The target is a glycoside hydrolase family 5 domain-containing protein from Acrobeloides nanus, possibly just one domain of it: MSLYFSSWQSQFWNEETVIQLRYGWNANVVRAPMSIEVSGGYLQNPEWNYELMQAVIQGAIDQGVYVIVDWHTEWAFDYYTQAIQFFTNISSTYGKYPNIIYEIYNEPNGNVSWSTIQWYAEQVIPAIRANDPNNIIILGTPSWSSRVDIAADYPLNSTYSKNLAYTLHYYANVPASQNDWQRNITTYAINKGLPIFITEYGTVNYTGDGPDDPMAIERHGLRICRIYTAGCP
The starting binder, a nanobody numbered straight along the chain shown: QVQLQESGGGLVQPGGSLRLSCAASGSTFSISNMGWYRQAPGKQRELVAAINWRGVPGYADSVKGRFTISRDNAKNTVYLQMNSLKPEDTAVYYCTAFIAVSSRLYWGQGTQVTVSS

Predicted complex (target, then binder):
């Protein structure tokens, strides 16, 4: 399950919301999409957005659920110094907990090349690993996190790749031809051994393997991560 | 404290070249990620190029293949070689030093680059 952006629906960034997601929606993962450059985001209001993120992280710790700490921007390269600051602070405070997942780049704009995304990740990943050697880091892929095939062709090298997964934002309610395309590039990336994590899927819901889960394609994304990555929990 | 002094800005014709320099004072240059930001009138400041303390460069996609960032640790200086300049490159260019371990970002005063016929 994903919260709405920190800049728009900040009233839901609290422990009660995490409790409702855990028990009312049967979620075991909560995504916290923190706004960055938009009005009300981290760049304008860093202390407020950090406090909102801390409230959600603490709720996830208290309820025993995973939290995806999401640097929610299309333009992370421009703000890489602020990203380093933020992820250093989060990882130094919470990196000892096993349920923290770092999504360091939400959706790279279609104009952002894979090599720019890679350079950004190469600056941010060490800042996290200095404080949190083991928790999952998730990296956005080109074209609004749709091109896991490009990441599969040119993954980050072994200096950075420990417990690193690459995100695919998968839209289940699309025409069949678009769904086939998304499935084909995902299969290609799996066959090359790329660890994939779906972080955005309309309503992200890790309700388990029951027949009452309407997001069957989201479960396929989770199974892909669990099946093909050695470090994927 | 780090003080940064840019030089090399000026007026150039489209297709021309300029080389910006930024001299850093203080003892932390060798551990700093150095960078160049630019700001055109009415636009937000954007990162153009950065080079980490290990010498690995990164570029905005709008300048890849045309701009080259480099550093000389012996001279505490970072350079931006700008080739094939376009009118869209007209901006004030700011040198930066970022020290990741302390999360400190330092800015120069800026140097004007103008690309026009």
């Amino acid at each position: 399950m994903s919260l709405y952006f920190s800049s728009w629906q900040s009233q839901f960034w609290n422990e009660e919301t995490v409790i409702q997601l855990r028990y009312g929606w049967n979620a075991n993962v909560v995504r916290a999409p923190m706004s960055i450059e938009v009005s009300g985001g981290y760049l304008q209001n860093p202390e407020w957005n950090y406090e909102l993120m801390q409230a959600v992280i603490q709720g996830a710790i208290d309820q025993g659920v995973y939290v995806i700490v999401d640097w929610h921007t299309e333009w992370a390269f421009d703000y890489y110094t602020q990203a380093i600051q933020f992820f250093t602070n989060i990882s130094s405070t919470y990196g000892k907990y096993p349920n923290i997942i770092y999504e360091i780049y939400n959706e790279p704009n279609g104009n952002v090349s894979w090599s720019t995304i890679q350079w950004y990740a190469e600056q941010v990943i060490p800042a996290i690993r200095a404080n949190d050697p083991n928790n999952i880091i998730i990296l956005g892929t080109p074209s609004w996190s749709s091109r896991v095939d490009i990441a599969a062709d040119y993954p980050l090298n072994s200096t950075y790749s420990k417990n690193l997964a690459y995100t695919l934002h998968y839209y289940a309610n699309v025409p069949a031809s678009q769904n086939d395309w998304q499935r084909n590039i995902t299969t290609y990336a799996i066959n090359k051994g790329l660890p994939i994590f779906i972080t955005e899927y309309g309503t992200v819901n890790y309700t388990g393997d029951g027949p009452d889960d309407p997001m069957a394609i989201e479960r396929h994304g989770l199974r892909i991560c669990r099946i093909y990555t050695a470090g994927c929990p | 404290q780090v003080q940064l002094q840019e030089s090399g800005g000026g007026l150039v014709q489209p297709g021309g070249s300029l080389r910006l320099s930024c001299a850093a004072s203080g003892s932390t240059f060798s551990i700093s990620n150095m960078g160049w930001y630019r700001q055109a009138p009415g636009k937000q400041r954007e990162l153009v190029a950065a080079i980490n303390w290990r010498g690995v460069p990164g570029y905005a996609d709008s300048v890849k293949g045309r701009f080259t960032i480099s550093r000389d640790n012996a001279k505490n200086t970072v350079y931006l070689q700008m080739n094939s300049l376009k009118p869209e490159d007209t901006a004030v260019y700011y040198c930066t030093a970022f020290i990741a371990v302390s999360s400190r970002l330092y800015w120069g005063q800026g140097t004007q680059v103008t690309v026009s016929s």
Everything below, structures and binding outcomes alike, is computed from modelled interfaces, and nothing here has been measured.

Following Y59N + F98T + L105T, this binder is predicted to bind the target far more weakly, so the starting design stays the baseline. In the baseline, CDR3 Phe98 rests against target Thr81 and Ile84, CDR2 Tyr59 hydrogen-bonds target Thr116 through its backbone, and CDR3 Leu105 only grazes Thr81. The variant gives no reliable interface model, so its new contacts are unknown. Losing the large aromatic at 98 probably hurts, though the three substitutions aren't separated.

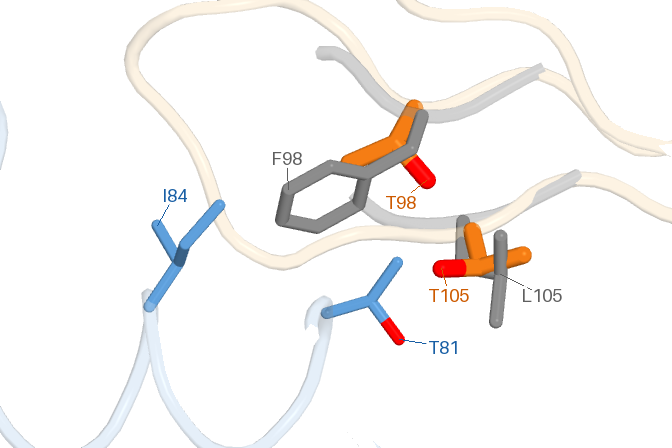
F98T and L105T modelled on the earlier design's pose, near target Thr81 and Ile84; old side chains are gray, new ones orange and target residues blue. Here and below, any dashes link polar atoms that lie close in one sampled model; some don't hold up in repeat predictions, and the text doesn't count them.

With A50L + F98S + S103T, the binder is expected to bind far less tightly, and the baseline is unchanged. Ala50, in CDR2, sits against target Tyr80 and Trp119. Phe98 covers Thr81 and Ile84, and CDR3 Ser103 touches Gln85. Again there is no trustworthy pose to read. Serine offers much less apolar surface than phenylalanine, and leucine is bulkier than alanine, so either change could contribute.

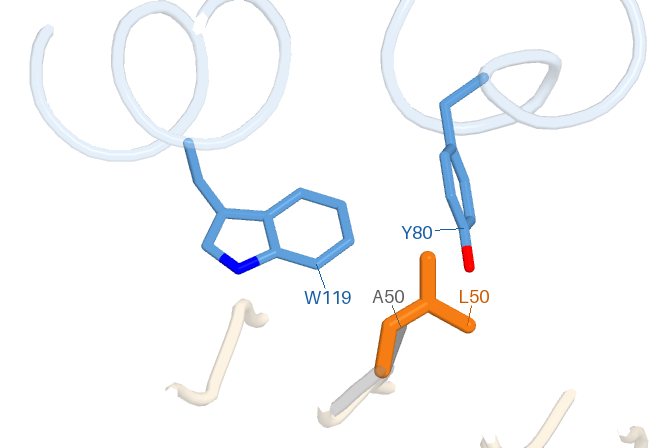
A50L modelled on the earlier design's pose, near target Tyr80 and Trp119.

Swapping in V56S + S103L + L105Q is predicted to leave the binder a stronger binder of the target, and this variant becomes the new baseline. CDR2 residue 56 keeps its backbone hydrogen bond to target Trp119, and Ser56 adds one from its side chain. Leu103 lies against Gln85 and Thr88 and gains a backbone hydrogen bond to Gln85, while Gln105 now hydrogen-bonds Thr81. Elsewhere, framework Tyr37 picks up a hydrogen bond to the backbone of Asp78, and Phe98 also reaches Gln85. The likely reason is added polar pairing plus more apolar cover, but the three changes arrive together.

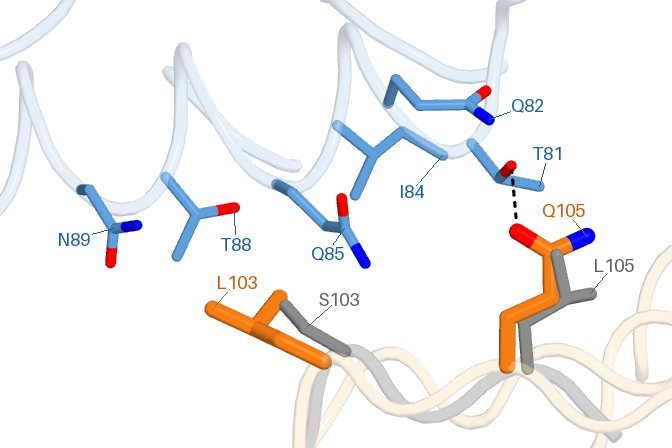
S103L and L105Q beside target Thr81, Gln82, Ile84, Gln85, Thr88 and Asn89.

Following S32Y + V101A + S102T, this binder is predicted to bind the target far more weakly, so the baseline holds. Ser32 is in CDR1, Val101 and Ser102 in CDR3, and none of them has a steady contact with the target in the baseline. The variant's interface can't be modelled reliably either, so the contacts simply don't explain this result.

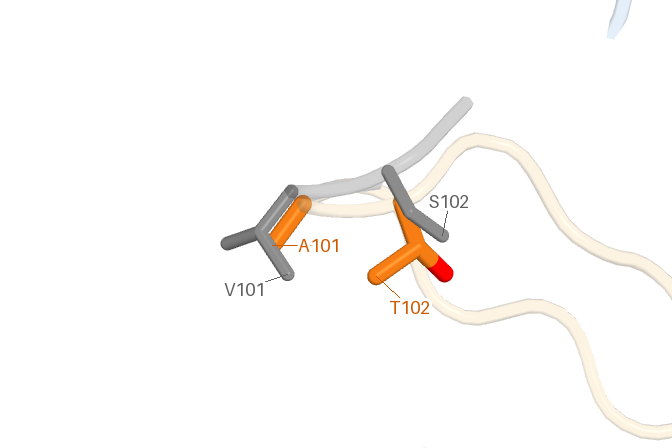
V101A and S102T, with no target residue close enough to be drawn.

With S56D + G58I + F98W + L103H, the binder is expected to bind far less tightly, and the baseline stays put. Ser56 and Leu103 hold the contacts with Trp119, Gln85 and Thr88 described above, Phe98 covers Thr81, Ile84 and Gln85, and CDR2 Gly58 sits at the edge of Phe77 and Trp119. No dependable pose comes out. Histidine is more polar than leucine, which may suit the spot at 103 less well, but four changes at once leave the blame open.

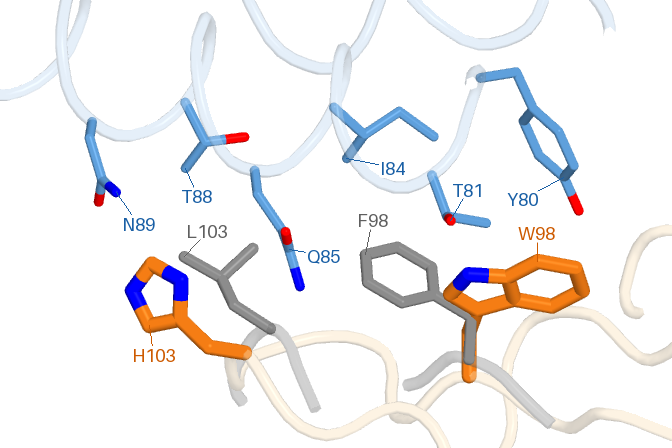
F98W and L103H modelled on the earlier design's pose, near target Tyr80, Thr81, Ile84, Gln85, Thr88 and Asn89.

Swapping in A50S + G58S + Y59V + Q105L is predicted to leave the binder a far weaker binder of the target, and the baseline is kept. Ala50 touches Tyr80 and Trp119, Gly58 is peripheral, Tyr59 uses its backbone to reach Thr116, and Gln105 hydrogen-bonds Thr81. The new interface isn't modelled with confidence. One plausible cost is at 105, since a leucine side chain can't form a hydrogen bond with Thr81.

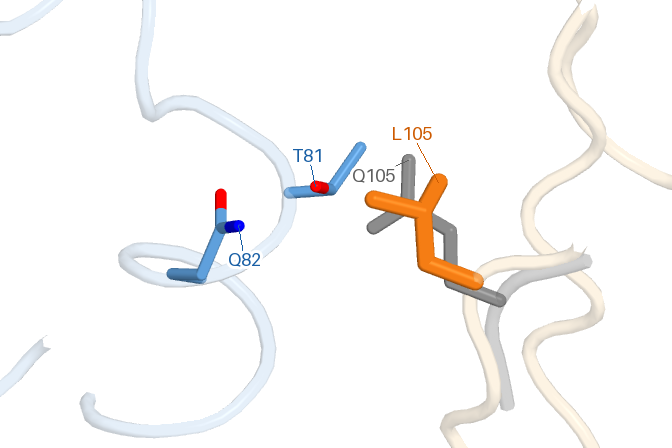
Q105L modelled on the earlier design's pose, near target Thr81 and Gln82.

Following A50H + G58D + Y59G, this binder is predicted to bind the target far more weakly, so the baseline carries on. All three positions are in CDR2: Ala50 against Tyr80 and Trp119, Gly58 brushing Phe77 and Trp119, and Tyr59 bonded to Thr116 by its backbone. With no reliable pose, what replaces those contacts is unknown. A larger, polar histidine in place of small, apolar alanine may fit poorly against the two target aromatics.

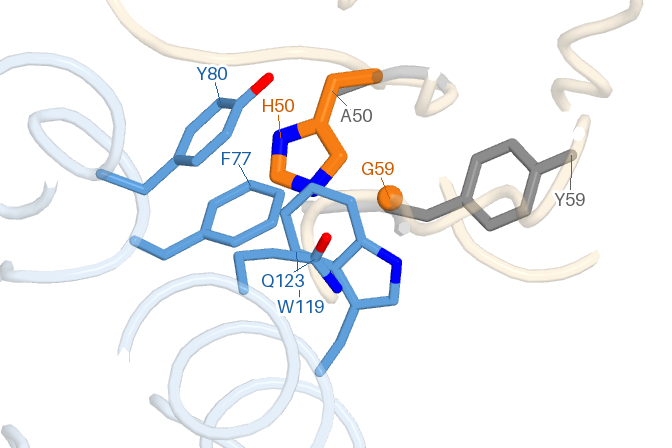
A50H and Y59G modelled on the earlier design's pose, near target Phe77, Tyr80, Trp119 and Gln123.

With P57D + L103V + Q105N, the binder is expected to bind far less tightly, and the baseline doesn't move. CDR2 Pro57 hydrogen-bonds Trp119 through its backbone, Leu103 covers Gln85 and Thr88, and Gln105 bonds Thr81. The variant's pose is too uncertain to interpret. Valine and asparagine are shorter than the leucine and glutamine they replace, so lost reach in CDR3 is a reasonable guess, with the new charge at 57 as another suspect.

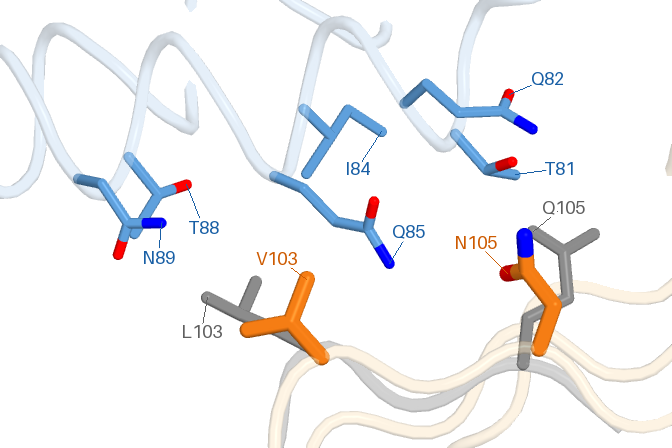
L103V and Q105N modelled on the earlier design's pose, near target Thr81, Gln82, Ile84, Gln85, Thr88 and Asn89.

Swapping in A50P + S56Y + L103I + Q105P is predicted to leave the binder a far weaker binder of the target, so the baseline remains. These positions contact Tyr80 and Trp119 (Ala50), Trp119 (Ser56), Gln85 and Thr88 (Leu103) and Thr81 (Gln105). Once more the model offers no pose worth reading. Proline's side chain can't make glutamine's hydrogen bond to Thr81, and that is probably part of the loss.

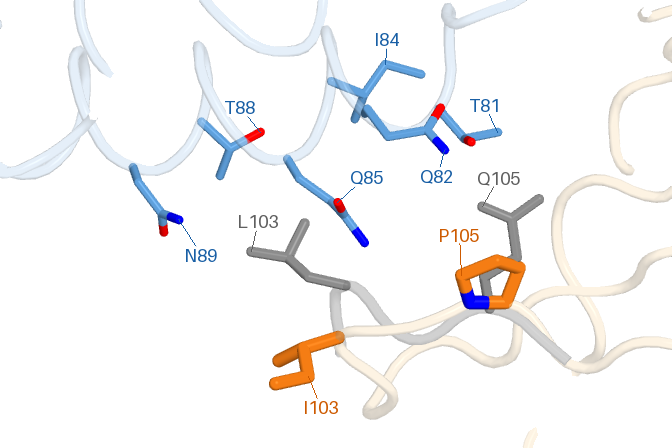
L103I and Q105P modelled on the earlier design's pose, near target Thr81, Gln82, Ile84, Gln85, Thr88 and Asn89.

Following N33K + S56R + F98W, this binder is predicted to bind the target far more weakly, and the baseline stands. CDR1 Asn33 has only a marginal contact with Tyr80, Ser56 bonds Trp119 through both backbone and side chain, and Phe98 covers Thr81, Ile84 and Gln85. No confident interface is modelled. Two long, positively charged side chains replacing smaller neutral ones may be hard to accommodate, though F98W could matter just as much.

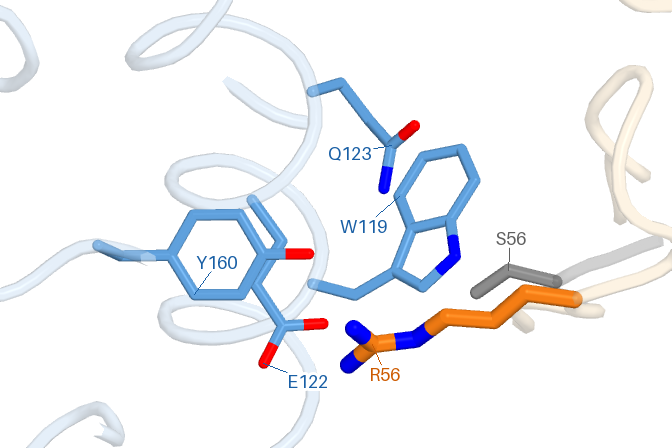
S56R modelled on the earlier design's pose, near target Trp119, Glu122, Gln123 and Tyr160.

With F29S + S32Y + N33S + W53N, the binder is expected to bind more tightly, and this variant becomes the new baseline. Tyr32 now hydrogen-bonds target Gln123, where Ser32 had no steady contact, and Ser33 hydrogen-bonds Tyr80, which Asn33 only skimmed. CDR1 residue 29 and CDR2 residue 53 show no steady contact before or after. The two new polar contacts are the likeliest reason. S32Y also appears in the losing set with V101A + S102T, so its effect seems to depend on its companions.

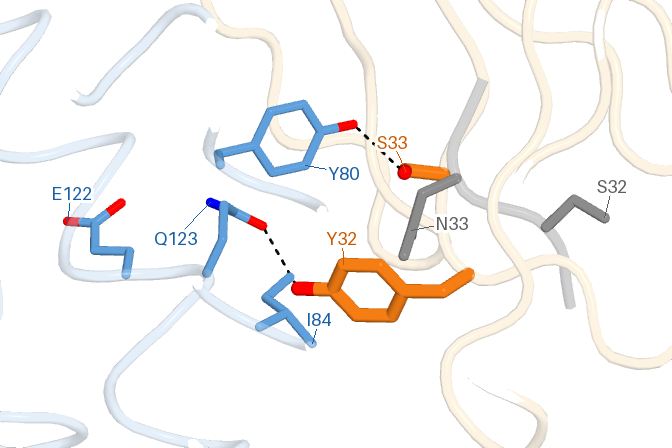
S32Y and N33S beside target Tyr80, Ile84, Glu122 and Gln123.

Swapping in Y32Q + G58V + F98Y + L103Q is predicted to leave the binder a far weaker binder of the target, and the baseline is retained. Tyr32 bonds Gln123, Gly58 is marginal, Phe98 covers Thr81, Ile84 and Gln85, and Leu103 covers Gln85 and Thr88. The new pose can't be trusted. Both CDR3 changes add polarity where apolar side chains meet the target, which may be costly.

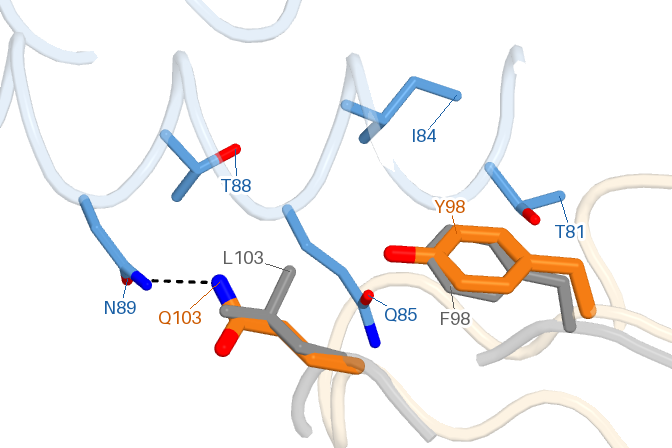
F98Y and L103Q beside target Thr81, Ile84, Gln85, Thr88 and Asn89.

Following Y32H + N52R + Y59E, this binder is predicted to bind the target far more weakly, so the baseline is untouched. Tyr32 and CDR2 Asn52 both hydrogen-bond Gln123, and Tyr59 reaches Thr116 through its backbone. There is no reliable model of what follows. Arginine is larger than asparagine and charged, so it may disturb the pairing with Gln123, but nothing here isolates it.

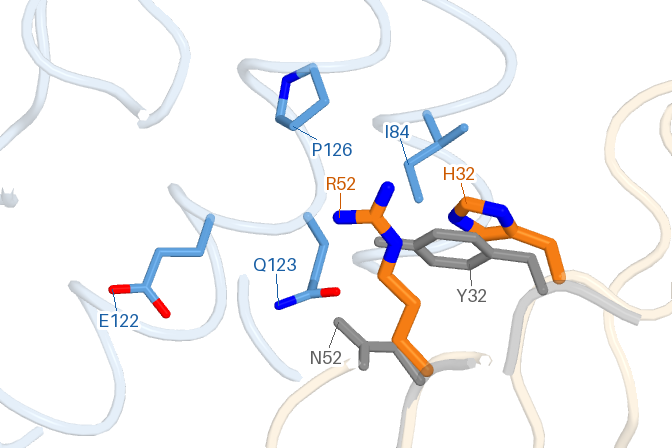
Y32H and N52R modelled on the earlier design's pose, near target Ile84, Glu122, Gln123 and Pro126.

With Y32F + N52L + S56R + P57V, the binder is expected to bind far less tightly, and the baseline survives. This time there is a pose to read. Phe32 and Leu52 lose both hydrogen bonds to Gln123, since neither side chain can form one. Arg56 gives up its bonds to Trp119 for a salt bridge with Glu122, and Tyr59 loses its backbone bond to Thr116. Val57 keeps its backbone bond to Trp119, and framework Leu47 gains one to Asp78. The gains apparently don't cover the lost polar contacts.

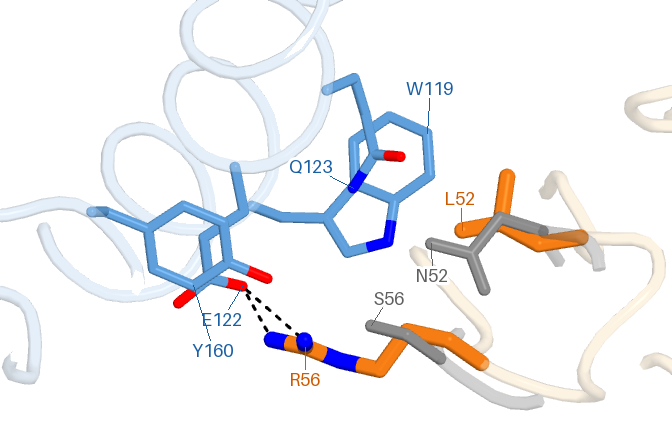
N52L and S56R beside target Trp119, Glu122, Gln123 and Tyr160.

Swapping in Y32F + R54K + A100I + R104T is predicted to leave the binder about as good a binder of the target as before, so the baseline is not replaced. Phe32 loses the hydrogen bond to Gln123 and keeps only a glancing contact there and with Ile84. CDR3 Ile100 now lies against Ile84, where Ala100 had no steady contact. Positions 54 and 104 stay away from the target throughout. The new apolar contact may offset the lost hydrogen bond.

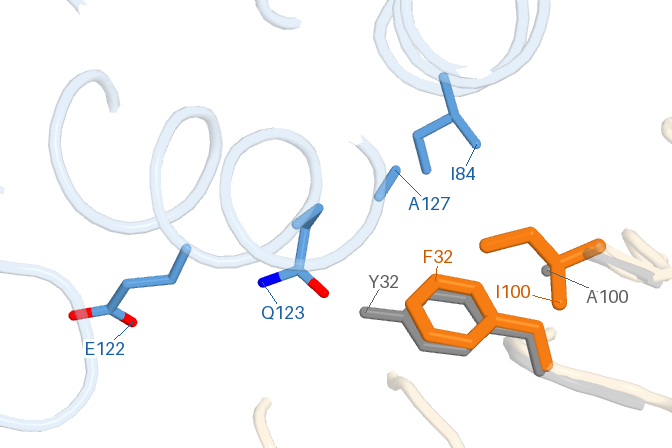
Y32F and A100I beside target Ile84, Glu122, Gln123 and Ala127.

Following N52Q + S56Y + P57S + L103M, this binder is predicted to bind the target far more weakly, and the baseline stays. Yet much of the interface persists: Gln52 still bonds Gln123, Ser57 keeps its backbone bond to Trp119, and Met103 keeps Leu103's contacts and adds Asn89. Tyr56 swaps its hydrogen bonds to Trp119 for contact with that residue and a hydrogen bond to Glu122. Leu47 trades its side-chain contact with Asp78 for a backbone hydrogen bond. Losing the Trp119 bonds may matter, but the contacts don't account for so large a drop.

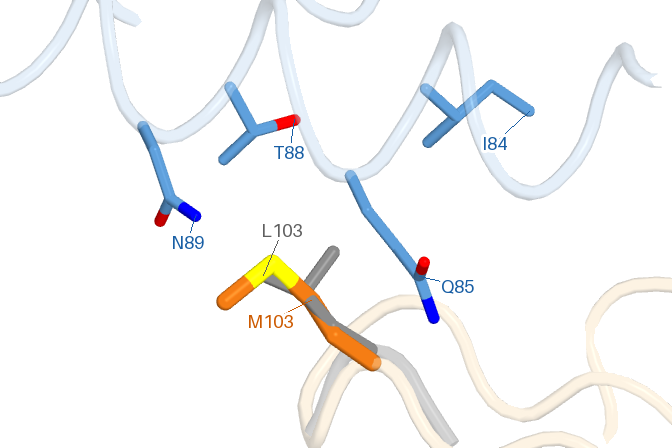
L103M beside target Ile84, Gln85, Thr88 and Asn89.

The best design overall is the baseline set by F29S + S32Y + N33S + W53N on top of V56S + S103L + L105Q, and it is predicted to bind far more strongly than the starting nanobody: QVQLQESGGGLVQPGGSLRLSCAASGSTSSIYSMGWYRQAPGKQRELVAAINNRGSPGYADSVKGRFTISRDNAKNTVYLQMNSLKPEDTAVYYCTAFIAVSLRQYWGQGTQVTVSS

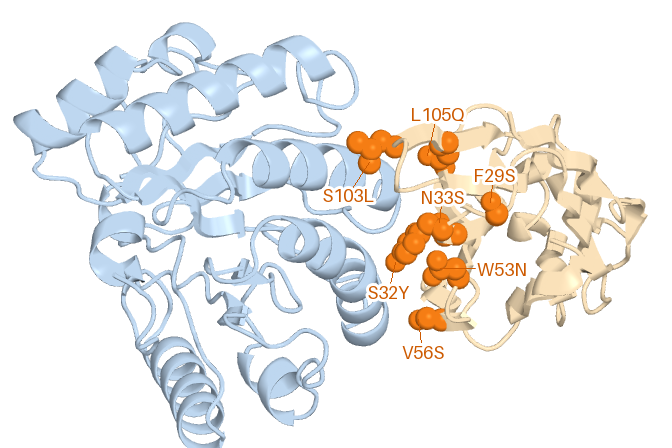
The whole final complex, target pale blue and binder pale orange, with the side chains that differ from the start as orange spheres.

So what does this target seem to want? In CDR3, the predictions favor Phe98 against Thr81, Ile84 and Gln85, Leu103 over Gln85 and Thr88, and Gln105 bonded to Thr81. Being aromatic at 98 or apolar at 103 isn't enough by itself, because sets containing Trp or Tyr at 98, or Val, Ile or Met at 103, all lose.

In CDR2, they favor small Ala50 by Tyr80 and Trp119, Asn52 paired with Gln123, and small, polar Ser56 on Trp119. Pro57 and Tyr59 contribute backbone hydrogen bonds, so it's less clear what their side chains need, but every set that changes either one loses. In CDR1, Ser33 looks useful for bonding Tyr80. Tyr32 can bond Gln123, though Phe is tolerated in one combination.

The framework matters too: Leu47 offers apolar cover, Tyr37 bonds the backbone of Asp78, and Asp61 and Lys64 hydrogen-bond the Ser113 to Thr116 stretch. None of those four is ever varied, so keeping them is the cautious choice. I'd avoid charged or bulky replacements at 50, 52 and 56, and short or apolar ones at 105. Since losing substitutions always come in groups, treat each of these as a leaning, not a rule.